# Reading a nanobody interface with acylphosphatase

The target is an acylphosphatase from Synechococcales, a small enzyme that hydrolyses acyl phosphates. The site considered here combines a helical surface with neighbouring loops.

Target sequence: MAKRLERDGQPNRSLRIPAERWRFRIRGLVQGVGYRAGCCRRAQELGLAGWVRNCSDGSVEVQAEGDEQRLTELRVWCEGGPPGARVDSVDGSRVATTGADWFEIRPNHFQGGALTR

Starting nanobody sequence: QVQLVESGGGLVQPGGSLRLSCAASGFTFSDHEMNWVRQPPGKGLEWVSGIGRRGKKKTYADSVEGRFTIIRDNDKKMVYLQMTSLKTEDTAVYYCAKDLIILRDEDGTYIEITSEGQGTQVTVSS

The predicted pose of the binder on its target:
């Protein structure tokens, strides 16, 4: 549900919806199907920061940070995933914000350099 | 419509400096991470540098780290690449890119570019 901002009589101040950080665990046939790339693309479209990674148990983990409405849209995307995925569950929780300003696919590091696959 | 317009390229001697500029319009600039990529003559695209939405995170390719600096100005909707200690290997068309997906697996690196400008030529030669 969208939250409407109420004015409190401070005309010279901007009102902003506070950033939140959500964690998702996505289970199913979600690795090897382009899930991380699709998630990253969607998060960037939404202006969210954070990361996505494959986990050793076959699941995908996401942490994303931004406003609640955009985080909800990312969760909706995560429930369907890319073509070829089968998403069995998306478990979510709130975690502490970090102030992140970048969304990345996290295997370990962005070392820079090569444009290949 | 997303528009990215690069400028500031030119001919420079090895060891010289240039500052590239990218003017952005058609999207909420402060919501997007920005990148520089380049295409050397006869080669594919090479990622150069990236910067987070607020300039908190800056990243660089190994080949340019310590020599290039990425900067953004969200008020002016500008991205810059300050290049110093230029080498002949830096010769390329440089593109400003909105968002960029980098995936590293044990077999290689995948890079996807969503939007980029027309590019600006940098030529480093004696």
């Amino acid at each position: 549900m969208a939250k409407r901002l109420e004015r409190d009589g401070q005309p010279n101040r901007s009102l902003r919806i506070p950033a939140e950080r959500w964690r998702f665990r996505i289970r199913g046939l979600v690795q090897g199907v382009g899930y991380r790339a699709g998630c990253c693309r969607r998060a960037q479209e939404l202006g969210l920061a954070g990361w996505v990674r494959n986990c050793s148990d076959g699941s995908v983990e996401v942490q994303a940070e931004g406003d609640e409405q955009r985080l909800t849209e990312l969760r909706v995307w995560c429930e369907g995933g890319p073509p070829g995925a089968r998403v069995d569950s998306v478990d979510g929780s709130r975690v502490a914000t970090t102030g992140a300003d970048w969304f990345e696919i996290r295997p370990n590091h962005f070392q820079g350099g090569a444009l290949t696959r | 419509q997303v528009q990215l317009v690069e400028s500031g390229g030119g001919l420079v001697q090895p060891g010289g400096s240039l500052r590239l500029s990218c003017a952005a319009s058609g999207f909420t600039f402060s919501d997007h991470e920005m990148n520089w990529v380049r295409q050397p003559p006869g080669k594919g695209l090479e990622w150069v540098s990236g910067i987070g939405r607020r300039g908190k995170k800056k990243t660089y390719a190994d080949s340019v780290e310590g020599r290039f600096t990425i900067i953004r100005d969200n008020d002016k909707k500008m991205v810059y690449l300050q290049m110093t200690s230029l080498k002949t290997e830096d010769t390329a068309v440089y593109y400003c890119a909105k968002d960029l997906i980098i995936l590293r697996d044990e077999d290689g690196t995948y890079i996807e570019i969503t939007s980029e400008g027309q590019g600006t030529q940098v030529t480093v030669s004696s």

Residues are numbered sequentially along each chain, without an antibody numbering scheme. On the target, the helical part includes Ala37, Cys40, Arg41, Gln44 and Arg70, while the loops supply Gly47 to Ala49 and much of Thr98 to Ile105.

Every structure and every effect on binding here is a computational prediction, and none is measured. Each design is compared with the baseline, the best design so far.

## Glycine 52 to lysine, isoleucine 102 to valine, glycine 108 to aspartate

How do these three replacements change affinity? They are predicted to lower it sharply, so the starting design remains the baseline.

In the baseline, binder Gly52 grazes target Asp101 and Trp102, binder Ile102 grazes target Ile105, and binder Gly108 has no lasting contact. The variant cannot be placed reliably. Lysine may crowd the target loop, but the blame cannot be assigned to one replacement.

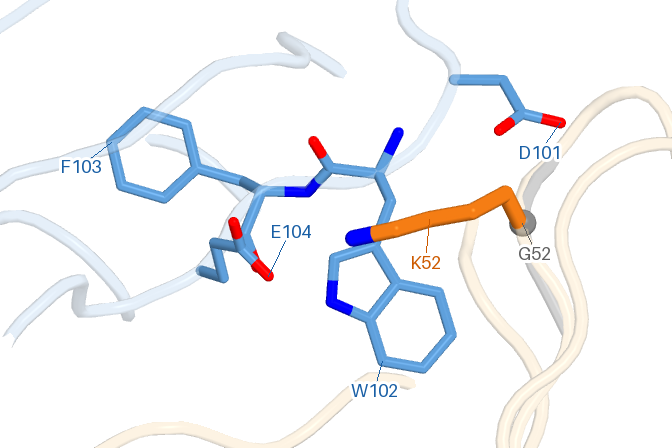
Glycine 52 to lysine is laid onto the baseline pose, with the old residue gray, the new one orange and target Asp101, Trp102, Phe103 and Glu104 blue. The close-ups each come from a single predicted structure, whose polar contacts are dashed; the text counts only contacts that most of the models share.

## Histidine 32 to glutamine, threonine 59 to leucine, glutamate 112 to isoleucine

Should you worry about this combination? Yes, binding is predicted to worsen, and the baseline stays.

Binder Gln32 keeps the hydrogen bond to the backbone of target Gln44, and Leu59 rests more fully against target Trp102. However, Ile112 cannot form glutamate's salt bridge with target Arg41, a plausible cause of the decline. Elsewhere, binder Asp99 loses its packing against target Gln44, while binder Lys56 gains some against target Asp101.

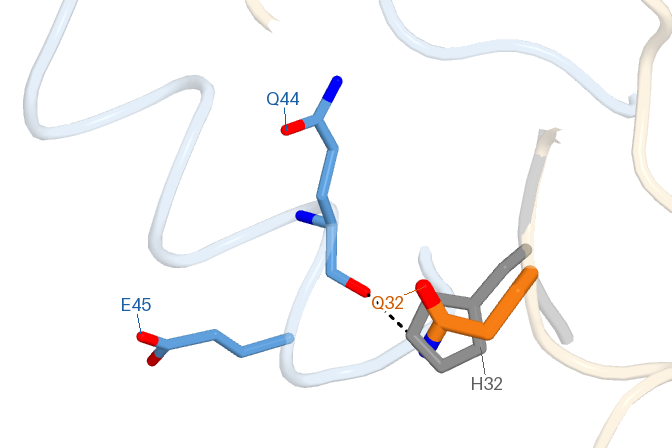
Histidine 32 to glutamine appears beside target Gln44 and Glu45.

## Isoleucine 51 to tryptophan

Is this tryptophan harmful or helpful to the complex? It is predicted to be very harmful and is dropped.

Binder Ile51 only brushes target Trp102, and the variant has no dependable pose. The much larger ring may disturb the binder's own packing beside its contact loop.

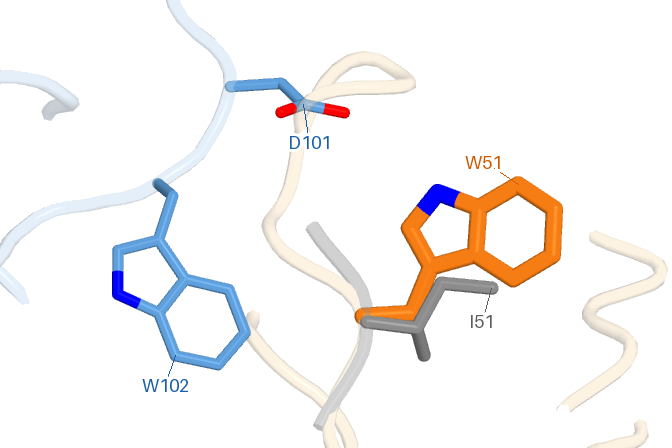
Isoleucine 51 to tryptophan is laid onto the baseline pose near target Asp101 and Trp102.

## Glycine 52 to alanine, glycine 55 to lysine, glutamate 112 to aspartate

Would these replacements make the binder better? Probably not: predicted binding is far worse, and none is kept.

In the baseline, binder Gly52 lies near target Asp101, the backbone of Gly55 hydrogen-bonds to that aspartate, and Glu112 pairs with target Arg41. No trustworthy pose emerges afterwards. Side chains may fit poorly in place of the glycines, or the shorter aspartate may fall short of the arginine.

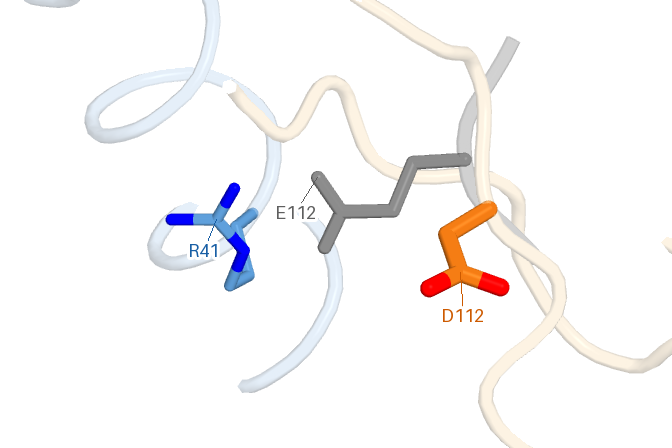
Glutamate 112 to aspartate is laid onto the baseline pose beside target Arg41.

## Isoleucine 101 to valine

How does valine here compare with the baseline? It roughly matches it in predicted binding, so the baseline stays.

Binder Ile101 lies against target Ala37, Cys40 and Arg41. Valine, one carbon smaller, keeps the first two contacts as the pose shifts. Either branched, nonpolar side chain seems to suit this helical patch.

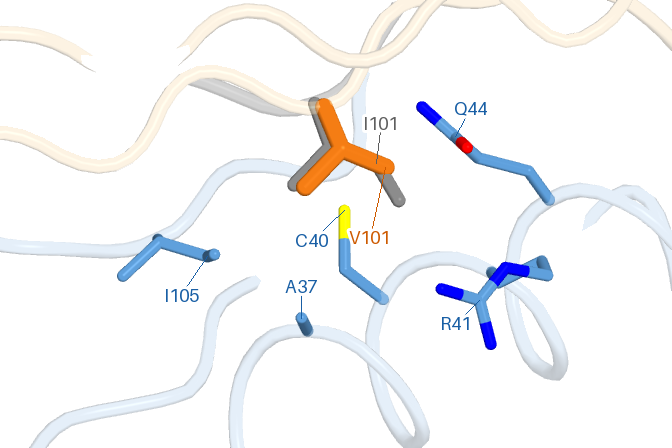
Isoleucine 101 to valine is shown near target Ala37, Cys40 and Arg41, with the old binder laid onto the new pose.

## Aspartate 31 to threonine

What does this threonine do to affinity? It is predicted to lower it greatly, so aspartate stays.

Binder Asp31 forms a salt bridge with target Arg70, whereas the variant cannot be positioned with confidence. Threonine both removes the charge and adds a branch next to the backbone, and the contacts cannot tell us which matters.

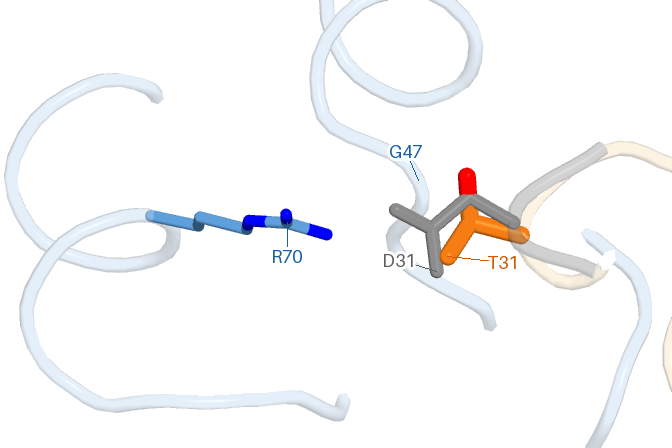
Aspartate 31 to threonine is laid onto the baseline pose near target Gly47 and Arg70.

## Arginine 53 to methionine, leucine 100 to valine, isoleucine 101 to valine

Is there reason to worry about this trio? No, it is expected to enhance binding, and all three enter the baseline.

Binder Arg53 hydrogen-bonds to the backbone of target Gly47. Met53 instead nestles against target Gly47 and Ala49, keeping the packing and backbone bonds with target Asp101. Binder Val100 retains the backbone bond to target Gln44, and Val101 covers target Ala37, Cys40 and Arg41. Methionine's flexible, nonpolar chain may suit those small loop residues, though its contribution is not isolated.

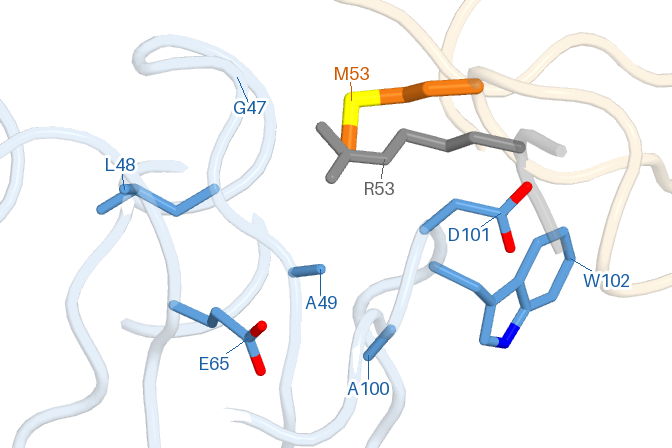
Arginine 53 to methionine appears among target Gly47, Ala49 and Asp101.

## Arginine 54 to lysine

Does lysine here harm or help? Neither: the prediction is roughly neutral, and arginine stays.

Binder Lys54 loses arginine's hydrogen bonds to the backbone of target Gly99 and Ala100, but keeps its packing and backbone bond with target Asp101. The lost bonds therefore appear dispensable when another long, positive side chain takes over.

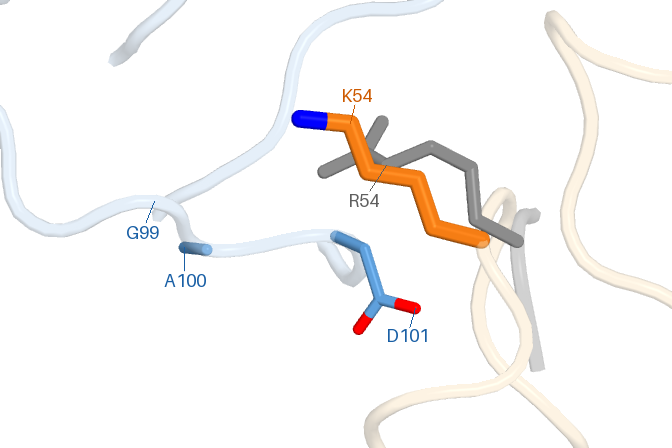
Arginine 54 to lysine is shown beside target Gly99, Ala100 and Asp101.

## Aspartate 31 to asparagine, glutamate 33 to alanine, methionine 53 to arginine

Would this set improve the binder? Probably not: predicted binding looks unchanged, and the baseline stays.

Binder Asn31 loses the salt bridge with target Arg70. Ala33 gives up hydrogen bonds to target Gln44 and Phe103 and most contact with Trp102. Binder Arg53 trades methionine's packing for a bond to the backbone of target Gly47.

Nearby, binder Arg54 switches from packing to a salt bridge with target Asp101, binder Gly55 loses its bond to that residue, and binder Thr59 settles against target Trp102. The gains may offset the losses, but the contacts do not fully explain the tie.

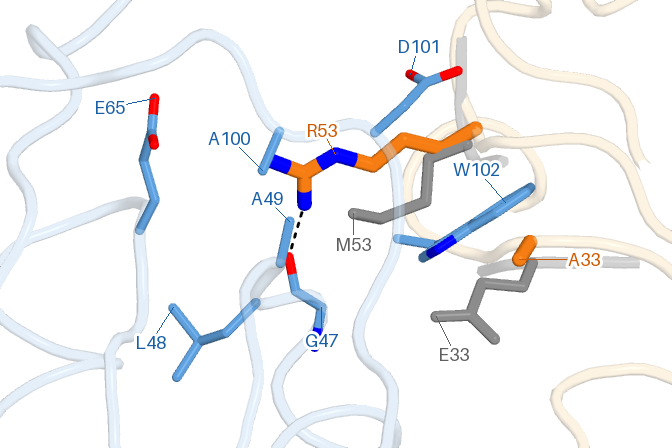
Methionine 53 to arginine and glutamate 33 to alanine appear near target Gly47, Ala49, Asp101 and Trp102.

## Glycine 50 to phenylalanine

How does this phenylalanine measure up to the baseline? It is predicted to underperform by a wide margin and is dropped.

Binder Gly50 just reaches target Trp102, and the variant yields no reliable pose. Aromatic rings can stack favourably, but there is probably no room for one here.

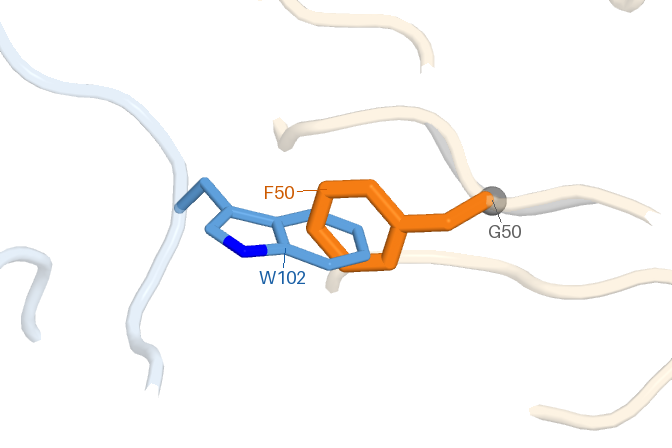
Glycine 50 to phenylalanine is laid onto the baseline pose beside target Trp102.

## Tyrosine 110 to glutamine

How does this glutamine change affinity? It is predicted to raise it, and it joins the baseline.

Binder Tyr110 skims target Ala37, while Gln110 has no persistent target contact. The contacts do not explain the gain.

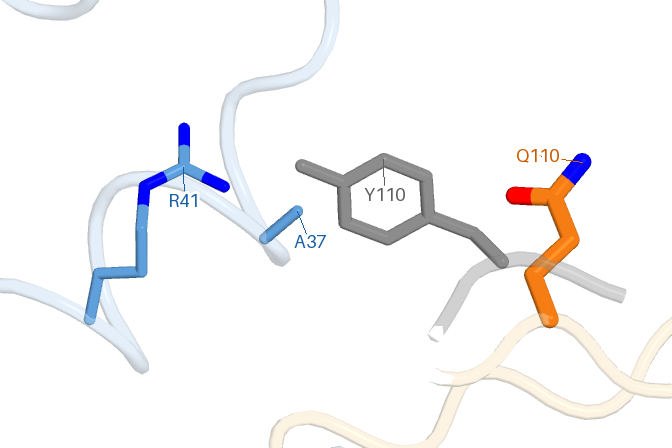
Tyrosine 110 to glutamine is shown with target Ala37 and Arg41.

## Glutamate 33 to glutamine

Should this replacement worry you? No, it is expected to strengthen binding, and it is carried forward.

Both binder residues rest against target Trp102 and hydrogen-bond to the backbone of target Phe103. Glutamate's hydrogen bond to target Gln44 becomes a packing contact. A neutral amide may be easier to bury here than a charged carboxylate.

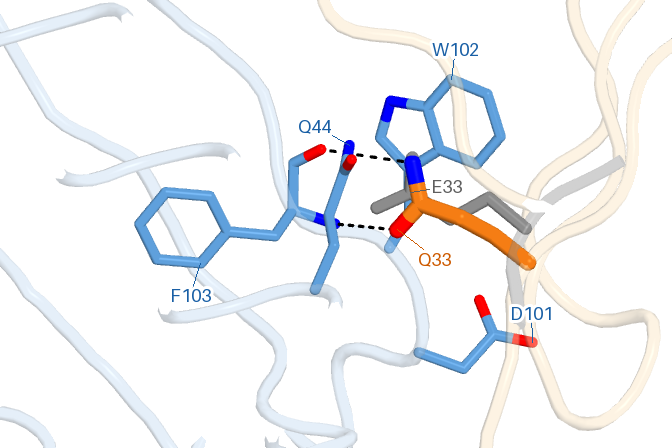
Glutamate 33 to glutamine appears among target Gln44, Trp102 and Phe103.

## Valine 100 to proline

Is proline here harmful or helpful? It is predicted to be harmful, so valine stays.

The backbone of binder Val100 hydrogen-bonds to target Gln44, as leucine's does, whereas Pro100 hardly meets that residue. Proline has no backbone amide hydrogen to donate, which probably accounts for the loss.

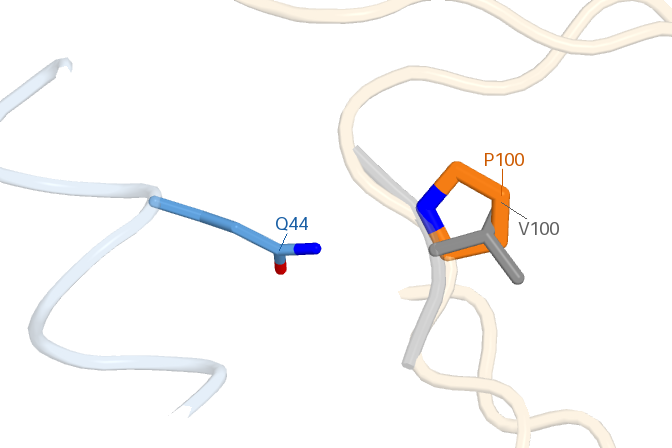
Valine 100 to proline is shown beside target Gln44.

## Isoleucine 51 to histidine, glycine 55 to valine, lysine 57 to asparagine

Would these three make a better binder? Probably not: modelled binding is far worse, and none is kept.

Binder His51, like isoleucine, only brushes target Trp102. Val55 loses glycine's backbone bond to target Asp101. Asn57 lies against target Asp101 and Trp102, now bonding to the aspartate through its side chain instead of its backbone. Binder Lys56 also loses its bond and packing with target Gly99. This suggests a distorted binder loop, though no single replacement can be blamed.

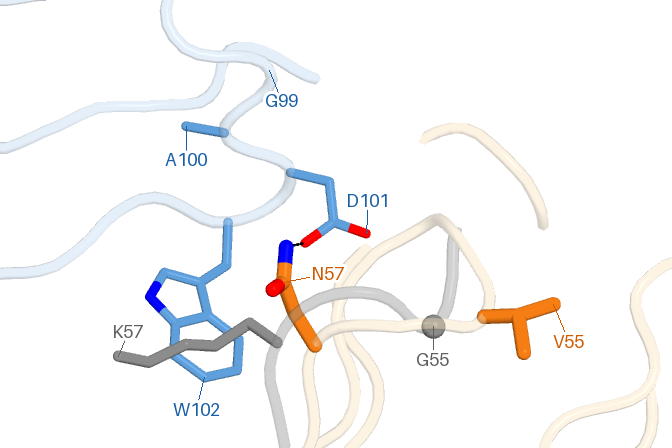
Lysine 57 to asparagine and glycine 55 to valine appear near target Gly99, Asp101 and Trp102.

## Methionine 53 to tryptophan

How does tryptophan here fare against the baseline? It is predicted to underperform, so methionine stays.

Binder Trp53 keeps the contacts with target Asp101 but loses methionine's fit against target Gly47 and Ala49. A broad, rigid ring probably cannot follow that surface as a slender chain can.

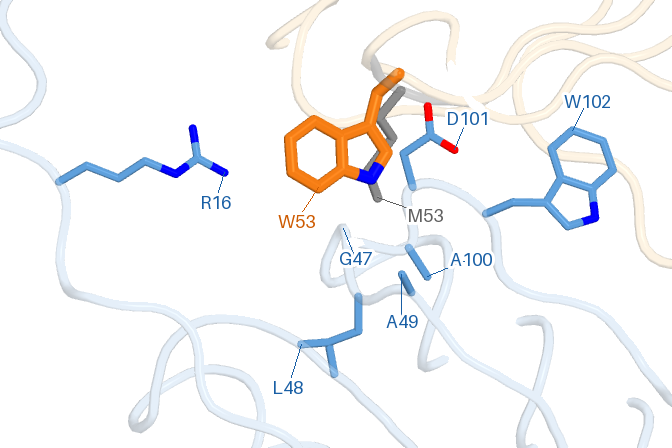
Methionine 53 to tryptophan is shown near target Gly47, Ala49 and Asp101.

## What this target wants from a binder

The best design combines glutamate 33 to glutamine, arginine 53 to methionine, leucine 100 to valine, isoleucine 101 to valine and tyrosine 110 to glutamine. Its predicted binding is far better than the starting design's, and its interface is modelled with confidence.

Its sequence: QVQLVESGGGLVQPGGSLRLSCAASGFTFSDHQMNWVRQPPGKGLEWVSGIGMRGKKKTYADSVEGRFTIIRDNDKKMVYLQMTSLKTEDTAVYYCAKDVVILRDEDGTQIEITSEGQGTQVTVSS

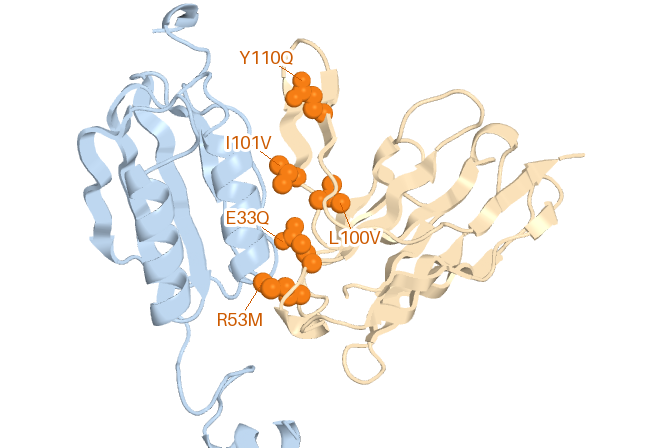
The whole complex shows the target in pale blue and the binder in pale orange, with side chains that differ from the start as orange spheres.

Against the target's loops, the predictions favor a binder whose residues 53 to 57 grip target Asp101 with their backbone. Flexible methionine suits binder position 53, although arginine ties in one combination, and position 54 accepts arginine or lysine. At binder position 33, glutamine is favored over glutamate between target Gln44 and Trp102.

Against the helices, they favor a backbone donor at binder position 100 for target Gln44, and valine or isoleucine at 101 for target Ala37 and Cys40. Binder Glu112 and Asp31 are sensible to keep opposite target Arg41 and Arg70, though the first is never tested alone and one design loses the second without a net cost. At the edge, binder position 110 does better with glutamine than tyrosine.

In the binder, the predictions argue against large rings at 50, 51 and 53, threonine at 31 and proline at 100. They also favor leaving Gly52 and Gly55 alone, although that evidence comes only from combined replacements.